# Fitting a nanobody to a VRR-NUC domain-containing protein

A proline marks the loop where a helix gives way to a strand in our target, a VRR-NUC domain-containing protein. A 123-residue nanobody is modelled against this patch, using its framework and three binding loops, CDR1 to CDR3.

Target sequence: MTEEHRIQNEIRLNTPDCVLFRTNAGDFWQGKVIYSKIYKQNILINIRKIEGLPEGYSDLSGVRISDGKAVFIEVKTPTGRPTKQQRNFINKMREYGAVAGICRSVKDAVQLITKERN

Starting nanobody: DVQLVESGGGLVQAGGSLRLSCAASGFTFSDYVMYWGRQAPGKGREWVSGINVNGTLVYYASSVKGRFTISRDNAKNTLYLQMNNLKPEDTALYYCATVLWSDSDSGGDYLYWGQGTQVTVSS

Modelled complex:
């Protein structure tokens, strides 16, 4: 479990005013699983690409219970930097009226969720 | 086998009280945020309340705030909803819910809810 995933879990454990889901953004590969004796592990063959969520889509998304607004949280470690695509996604979601932000801790997430309530 | 089993519903007059219970099994109850939701006949589901893993943070929908109290007993794997000053508009099927995930980086999230317990408030 990465430090970023640990922070994601801590946020979800401490935001009961939202129902949040972790998302796996990006592209995926589908194929036939076989065991390779050469590599001594399972490998995929006959692969095809499955395009996933748009680049920059936030790590956590869901709904704020009080008003039904969409919630998007990009999670970073204390030293992690968001990509341009991640910042653009967050900014666009704010423009559309969603609760959206970059969070490095539970405190950041709680402040984001409650600050945007009136 | 994840199971959420609600109990404690019934028929009550307006102004009355009920206490709902949700018995949880098949997962580590103390590791997850728990929620109560409800669904009135012919209407969509609405979220009623949420509680964090140790009960220090709670949330209520504005329609029930001040009348309902969520709590949990992690030793008994049980979630509660104390409902006071009940109104006819509180009539609904009440269900508990949670979002579960694995510690695996490749694991998915799953929303679970129970079958619910009926609360009927007569005028």
């Amino acid at each position: 479990m990465t430090e970023e995933h640990r922070i994601q879990n801590e946020i979800r454990l401490n935001t009961p005013d939202c129902v949040l889901f972790r998302t796996n953004a990006g592209d995926f590969w589908q194929g036939k699983v076989i065991y390779s004796k050469i590599y001594k592990q399972n490998i995929l063959i006959n692969i095809r690409k499955i395009e996933g969520l748009p680049e920059g889509y936030s790590d956590l998304s869901g709904v704020r219970i009080s008003d039904g607004k969409a919630v998007f949280i990009e999670v970073k470690t204390p030293t992690g930097r968001p990509t341009k695509q991640q910042r653009n996604f967050i900014n666009k979601m704010r423009e559309y009226g969603a609760v959206a932000g970059i969070c490095r801790s539970v405190k950041d997430a709680v402040q984001l969720i409650t600050k945007e309530r009136n | 086998d994840v199971q959420l089993v609600e109990s404690g519903g019934g028929l009550v007059q307006a102004g009355g009280s009920l206490r709902l219970s949700c018995a949880a099994s098949g997962f580590t109850f103390s590791d997850y945020v728990m929620y109560w939701g409800r669904q009135a006949p012919g209407k969509g589901r609405e979220w009623v309340s949420g509680i964090n893993v140790n009960g220090t943070l709670v949330y209520y929908a504005s329609s029930v705030k001040g009348r309902f109290t969520i709590s949990r007993d992690n030793a008994k794997n049980t979630l509660y909803l104390q409902m006071n000053n009940l109104k006819p508009e509180d009539t609904a099927l009440y269900y508990c819910a949670t979002v579960l995930w694995s510690d695996s980086d490749s694991g998915g999230d799953y929303l679970y809810w129970g079958q619910g317990t009926q609360v009927t408030v007569s005028s």

That proline is target Pro16, initially covered by binder Val33, Asn52 and Leu57. Numbering runs sequentially along each chain, without an antibody scheme. All structures and binding outcomes here are computed, not measured. Each trial mutates the incumbent, the best nanobody so far.

## Trial 1: L57A, V58A, S102D

With L57A, V58A and S102D, predicted binding is roughly preserved, and the incumbent stays. In CDR2, Ala57 gives up leucine's packing against target Asn14 and only grazes Pro16, suggesting that this packing is dispensable. Binder positions 58 and 102 make little or no contact either way.

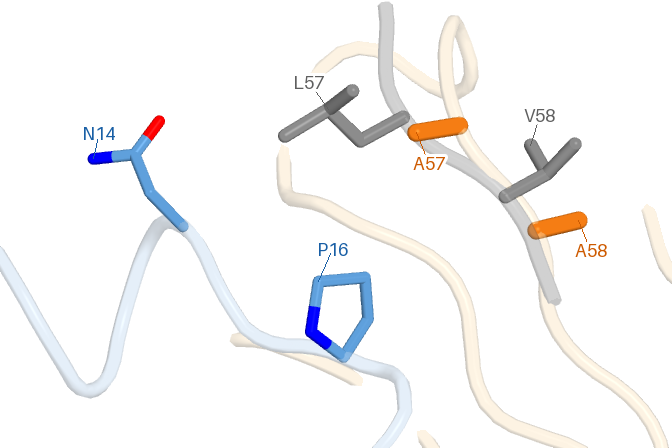
L57A and V58A near target Asn14 and Pro16, with old side chains gray, new ones orange and target residues blue. In every panel, a dashed line is a polar contact in that particular model; the text follows the consensus of the predictions, so the two can differ.

## Trial 2: V53R, W101F, D105E

According to the prediction, the V53R, W101F, D105E variant binds better, and it becomes the incumbent. In CDR3, Glu105 trades a hydrogen bond to target His5 for bonds to Thr2 and Arg22. Binder Phe101 loses tryptophan's hydrogen bond to target Asn9 but still lies against the helix at Asn9, Arg12 and Leu13. In CDR2, Arg53 keeps valine's contact with target Leu13, while framework Ser62 gains a backbone bond to target Ser66. The new bonds may help, though no mutation can claim sole credit.

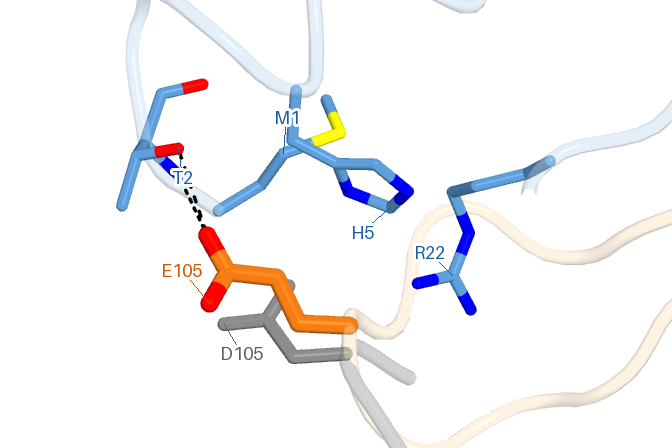
D105E beside target Met1, Thr2, His5 and Arg22.

## Trial 3: N52T, F101Y

Benchmarked against the incumbent, the N52T, F101Y variant ranks far lower for predicted binding. In CDR2, Thr52 still meets target Pro16, but binder Tyr101 keeps only target Arg12, losing Asn9 and Leu13. Its added hydroxyl may fit poorly against the helix.

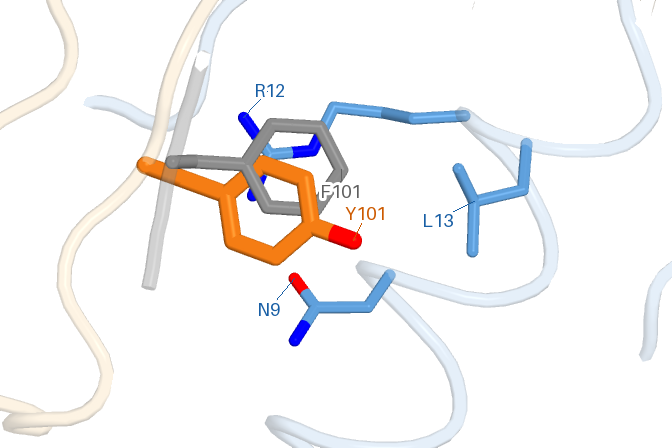
F101Y with target Asn9, Arg12 and Leu13.

## Trial 4: Y59K, Y110Q

With Y59K and Y110Q, predicted binding is enhanced, and both carry forward. In CDR2, Lys59 retains tyrosine's packing against target Pro16 and Asp17 and adds a salt bridge to Asp17. That charge pairing is a plausible explanation, although the mutation at binder position 110, which has no stable contact before or after, could contribute.

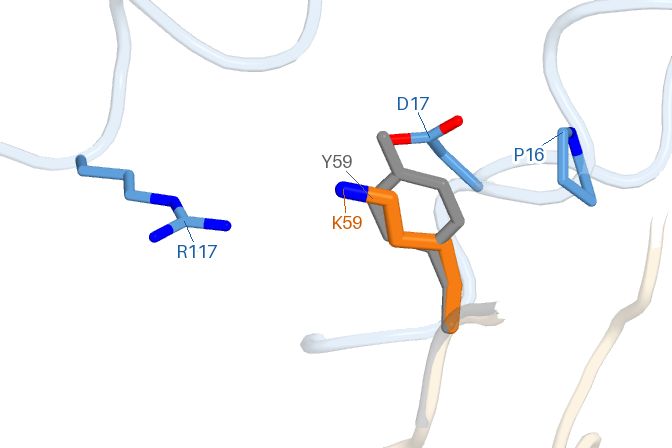
Y59K near target Pro16, Asp17 and Arg117.

## Trial 5: Y35V, D109I

The Y35V, D109I variant is predicted to bind far worse than the incumbent, and no reliable pose emerges. In the incumbent, CDR1's Tyr35 hydrogen-bonds to the target's Cys18 backbone and rests against Val19 and Ile65. CDR3's Asp109 forms a salt bridge with target Arg12 and bonds to the Arg22 backbone. Neither hydrocarbon side chain could supply those polar links.

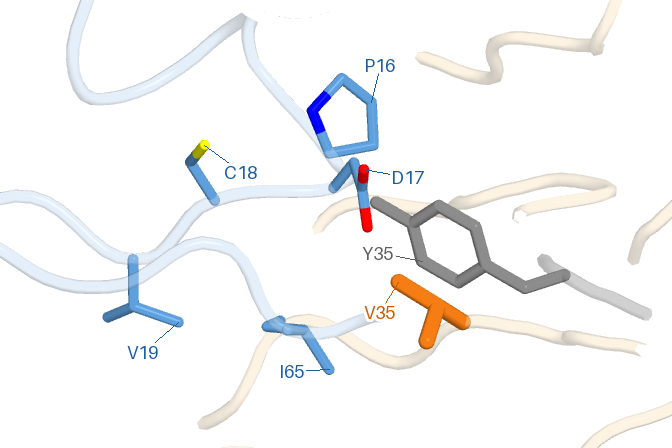
Y35V with target Pro16, Asp17, Cys18, Val19 and Ile65.

## Trial 6: R53Y, K59R, D103L

Against the incumbent, the R53Y, K59R, D103L variant ranks lower for predicted binding. Binder Arg59 keeps the bridge to target Asp17, and binder Tyr53 adds a backbone bond to target Leu13. In CDR3, position 103 switches from target Met1 to Asn9. Meanwhile the binder loses Phe101's contact with target Asn9, plus hydrogen bonds to the target backbone at Thr2 and Ser66. These losses may outweigh the gains.

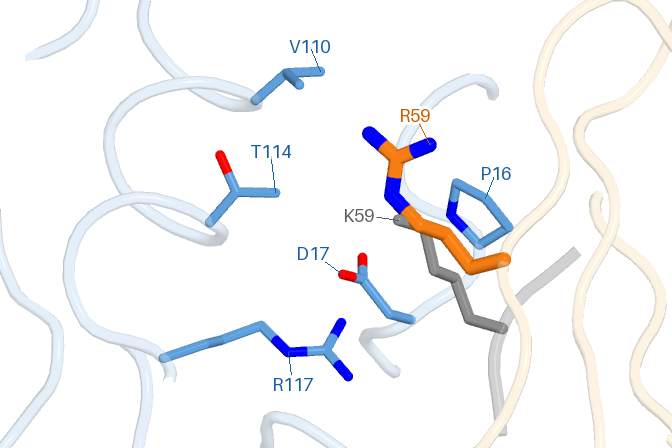
K59R near target Pro16, Asp17 and Arg117.

## Trial 7: Y35W, G107A

With Y35W and G107A, predicted binding is sharply diminished. Binder Trp35 bonds to the target backbone at Pro16 instead of Cys18, and CDR3's position 107 loses its faint touch on target Arg22. The nanobody shifts, perhaps to accommodate the larger ring, and its Lys59 loses the bridge to target Asp17.

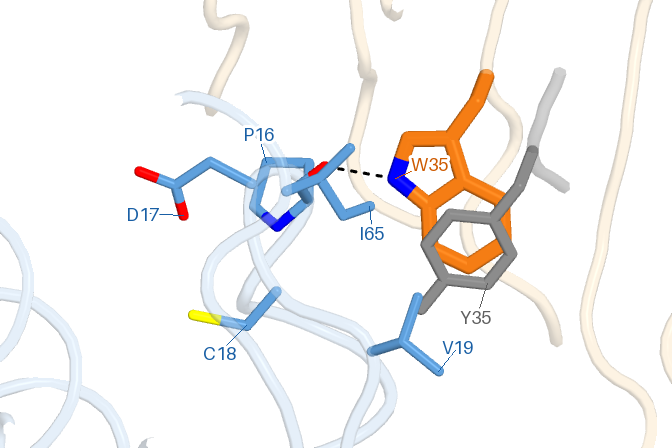
Y35W among target Pro16, Cys18, Val19 and Ile65.

## Trial 8: G50V, F101D

According to the prediction, the G50V, F101D variant binds far worse than the incumbent. It cannot be placed confidently, so the old contacts are our only clues. Binder Asp101 puts a charge where a ring covered target Leu13, while CDR2's Val50 may crowd target Pro16 and Ile65, which glycine just brushes.

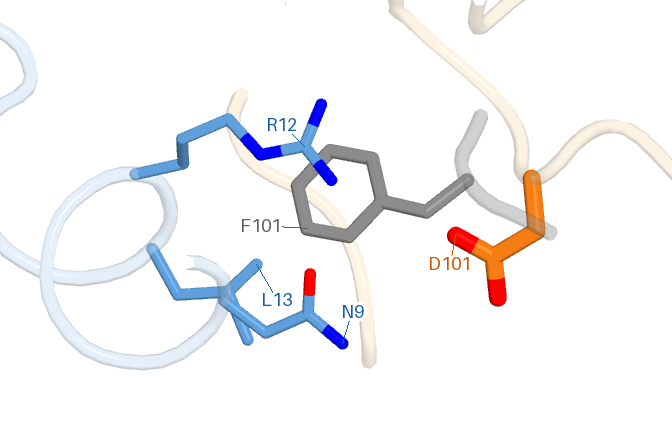
F101D overlaid on the incumbent's pose, with target Asn9, Arg12 and Leu13.

## Trial 9: F101D, D109Q

Compared with the incumbent, the F101D, D109Q variant ranks far lower for computed binding, and its pose is uncertain. CDR3 loses both the ring that lies against target Arg12 and the charge that pairs with it. An acid at binder position 101 apparently cannot compensate.

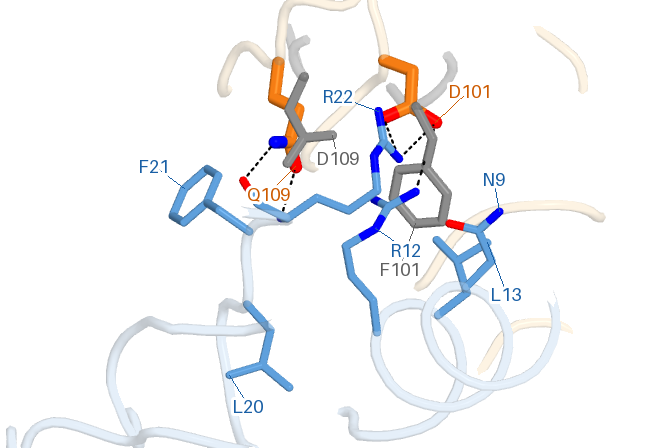
D109Q and F101D near target Arg12, Leu13, Phe21 and Arg22.

## Trial 10: V33T, N52G

With V33T and N52G, modelled binding is greatly diminished. In CDR1, Thr33 exchanges packing against target Leu13 for a hydrogen bond to its backbone, while binder Gly52 scarcely reaches target Pro16. Lost packing may matter more than new polar contacts, which include a bridge from binder Arg53 to target Glu10.

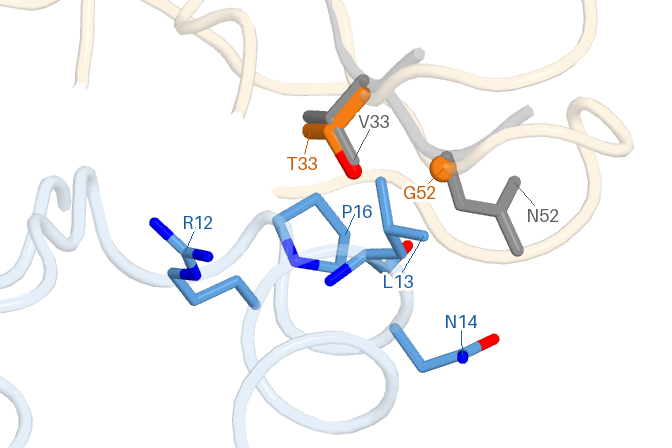
V33T and N52G beside target Arg12, Leu13, Asn14 and Pro16.

## Trial 11: F101Y, S106Y

The F101Y, S106Y variant is expected to bind far worse than the incumbent, and it yields no trustworthy pose. Binder Tyr101 again brings a hydroxyl to the target helix. However, CDR3's Ser106 only skims target Arg22 and Asn24, and a bulky ring there could also interfere.

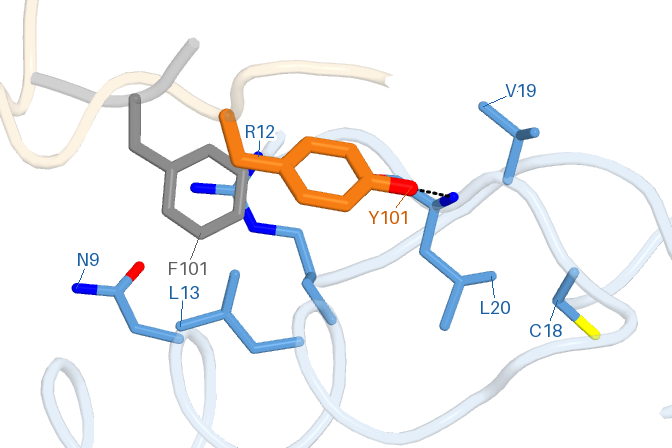
F101Y near target Asn9, Arg12, Leu13 and Leu20.

## Trial 12: R53H, F101P, S104A

Benchmarked against the incumbent, the R53H, F101P, S104A variant ranks far lower for predicted binding, with no dependable pose. Proline removes the ring facing the target helix and may distort CDR3. The effects of replacing binder Arg53, against target Leu13, and binder Ser104, grazing target His5 and Arg22, cannot be separated out.

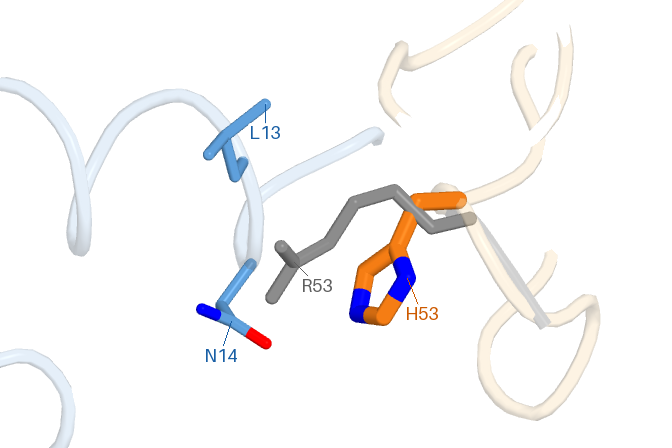
R53H overlaid on the incumbent's pose, with target Leu13 and Asn14.

## Trial 13: V33E, G50L, D109Y

With V33E, G50L and D109Y, predicted binding falls steeply, and the pose is unresolved. Each mutation is suspect: glutamate brings charge to target Leu13 and Pro16, leucine adds bulk near target Ile65, and tyrosine cannot form the salt bridge with target Arg12.

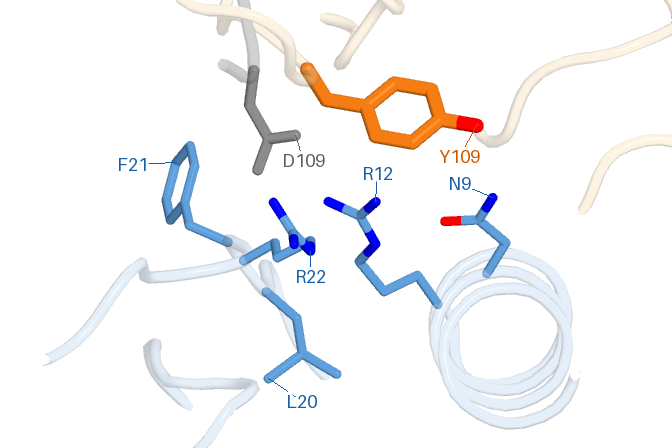
D109Y overlaid on the incumbent's pose, with target Arg12, Phe21 and Arg22.

## Trial 14: N54D, L57K, V58A

According to the prediction, the N54D, L57K, V58A variant binds better, and it takes over as incumbent. Binder Lys57 keeps leucine's contact with target Pro16, adding a hydrogen bond to the Asn14 backbone and a salt bridge to Asp17. Lysine seems suited here, offering a hydrocarbon stem for packing and a charged tip for the acid. Binder positions 54 and 58 make no lasting contact, though indirect effects remain possible.

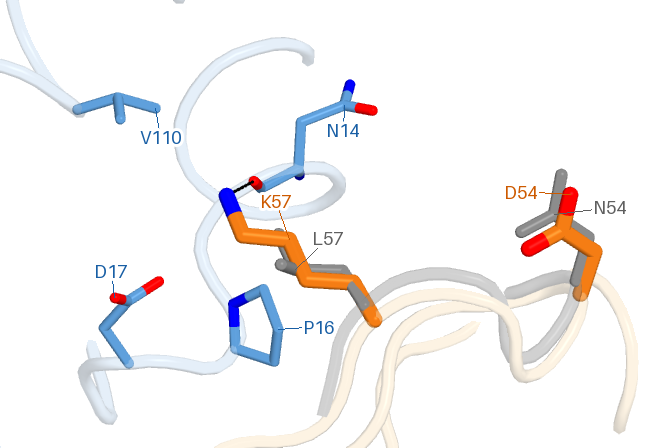
L57K and N54D near target Asn14, Pro16 and Asp17.

## Trial 15: D31M, R53V

Set against the incumbent, the D31M, R53V variant ranks lower for predicted binding. CDR1's position 31 only brushes target Leu13 with either side chain. Binder Val53 loses most of arginine's packing against that leucine, possibly through shorter reach, although valine does pack there in the starting design.

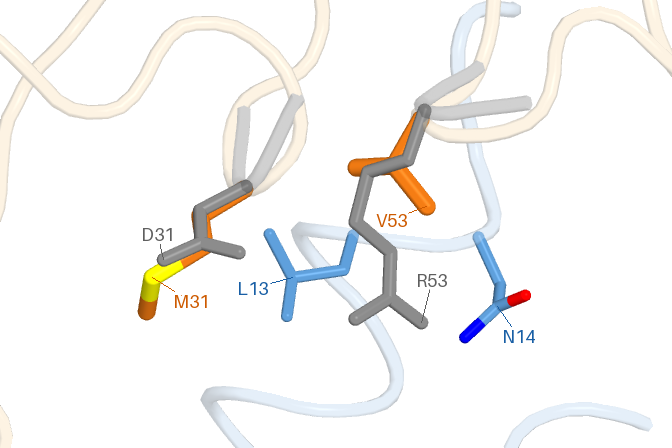
R53V and D31M beside target Leu13 and Asn14.

## Trial 16: R53T, K59Y, E105D

With R53T, K59Y and E105D, predicted binding is diminished. Binder Thr53 hardly reaches target Leu13, and binder Tyr59 forfeits the bridge to target Asp17. Binder Asp105 makes hydrogen bonds to target Thr2, His5 and Arg22, so the CDR2 losses look the likelier cause.

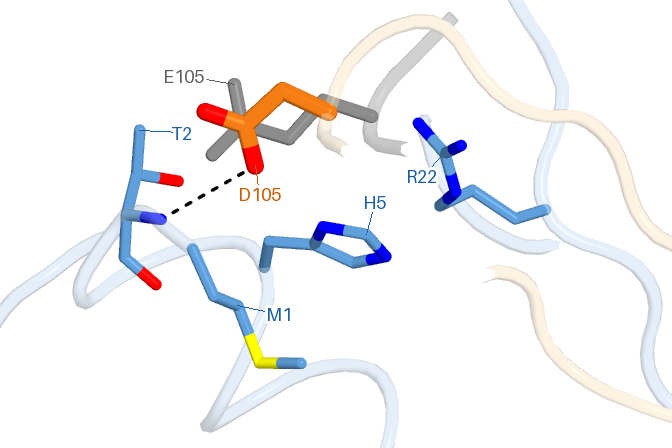
E105D with target Met1, Thr2, His5 and Arg22.

## The resulting design

The best design comes from trial 14 and is predicted to bind far better than the start, with a confidently modelled interface. It carries V53R, N54D, L57K, V58A, Y59K, W101F, D105E and Y110Q.

Final sequence: DVQLVESGGGLVQAGGSLRLSCAASGFTFSDYVMYWGRQAPGKGREWVSGINRDGTKAKYASSVKGRFTISRDNAKNTLYLQMNNLKPEDTALYYCATVLFSDSESGGDQLYWGQGTQVTVSS

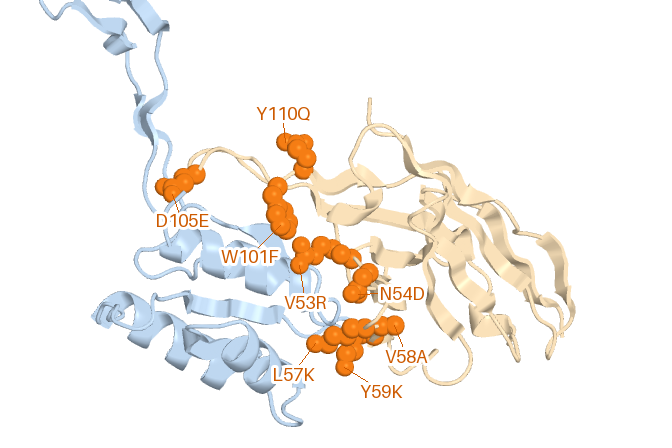
The whole complex, with the target pale blue, the binder pale orange and side chains that differ from the start as orange spheres.

## What this target wants

Because mutations always come in groups, these preferences are inferences. Along the target's Pro16 and Asp17 loop, the predictions favor binder lysines at 57 and 59, which combine packing with salt bridges. They also favor binder Val33, Asn52 and Arg53 covering target Leu13 and Pro16, and binder Tyr35 and framework Trp47 against target Val19 and Ile65.

In CDR3, they favor Phe101 against the helix, Glu105 bonding to target Thr2, and an acid at 109 for target Arg12. The binder's hydrophobic Val99 and Leu111 cover target Phe21 but, like its Trp47, go untested.

The predictions disfavor binders with tyrosine, aspartate or proline at 101, a neutral residue at 109, valine or tryptophan at 35, a polar residue at 33, or added bulk at 50. The favored designs keep this core packed and add polar contacts around it.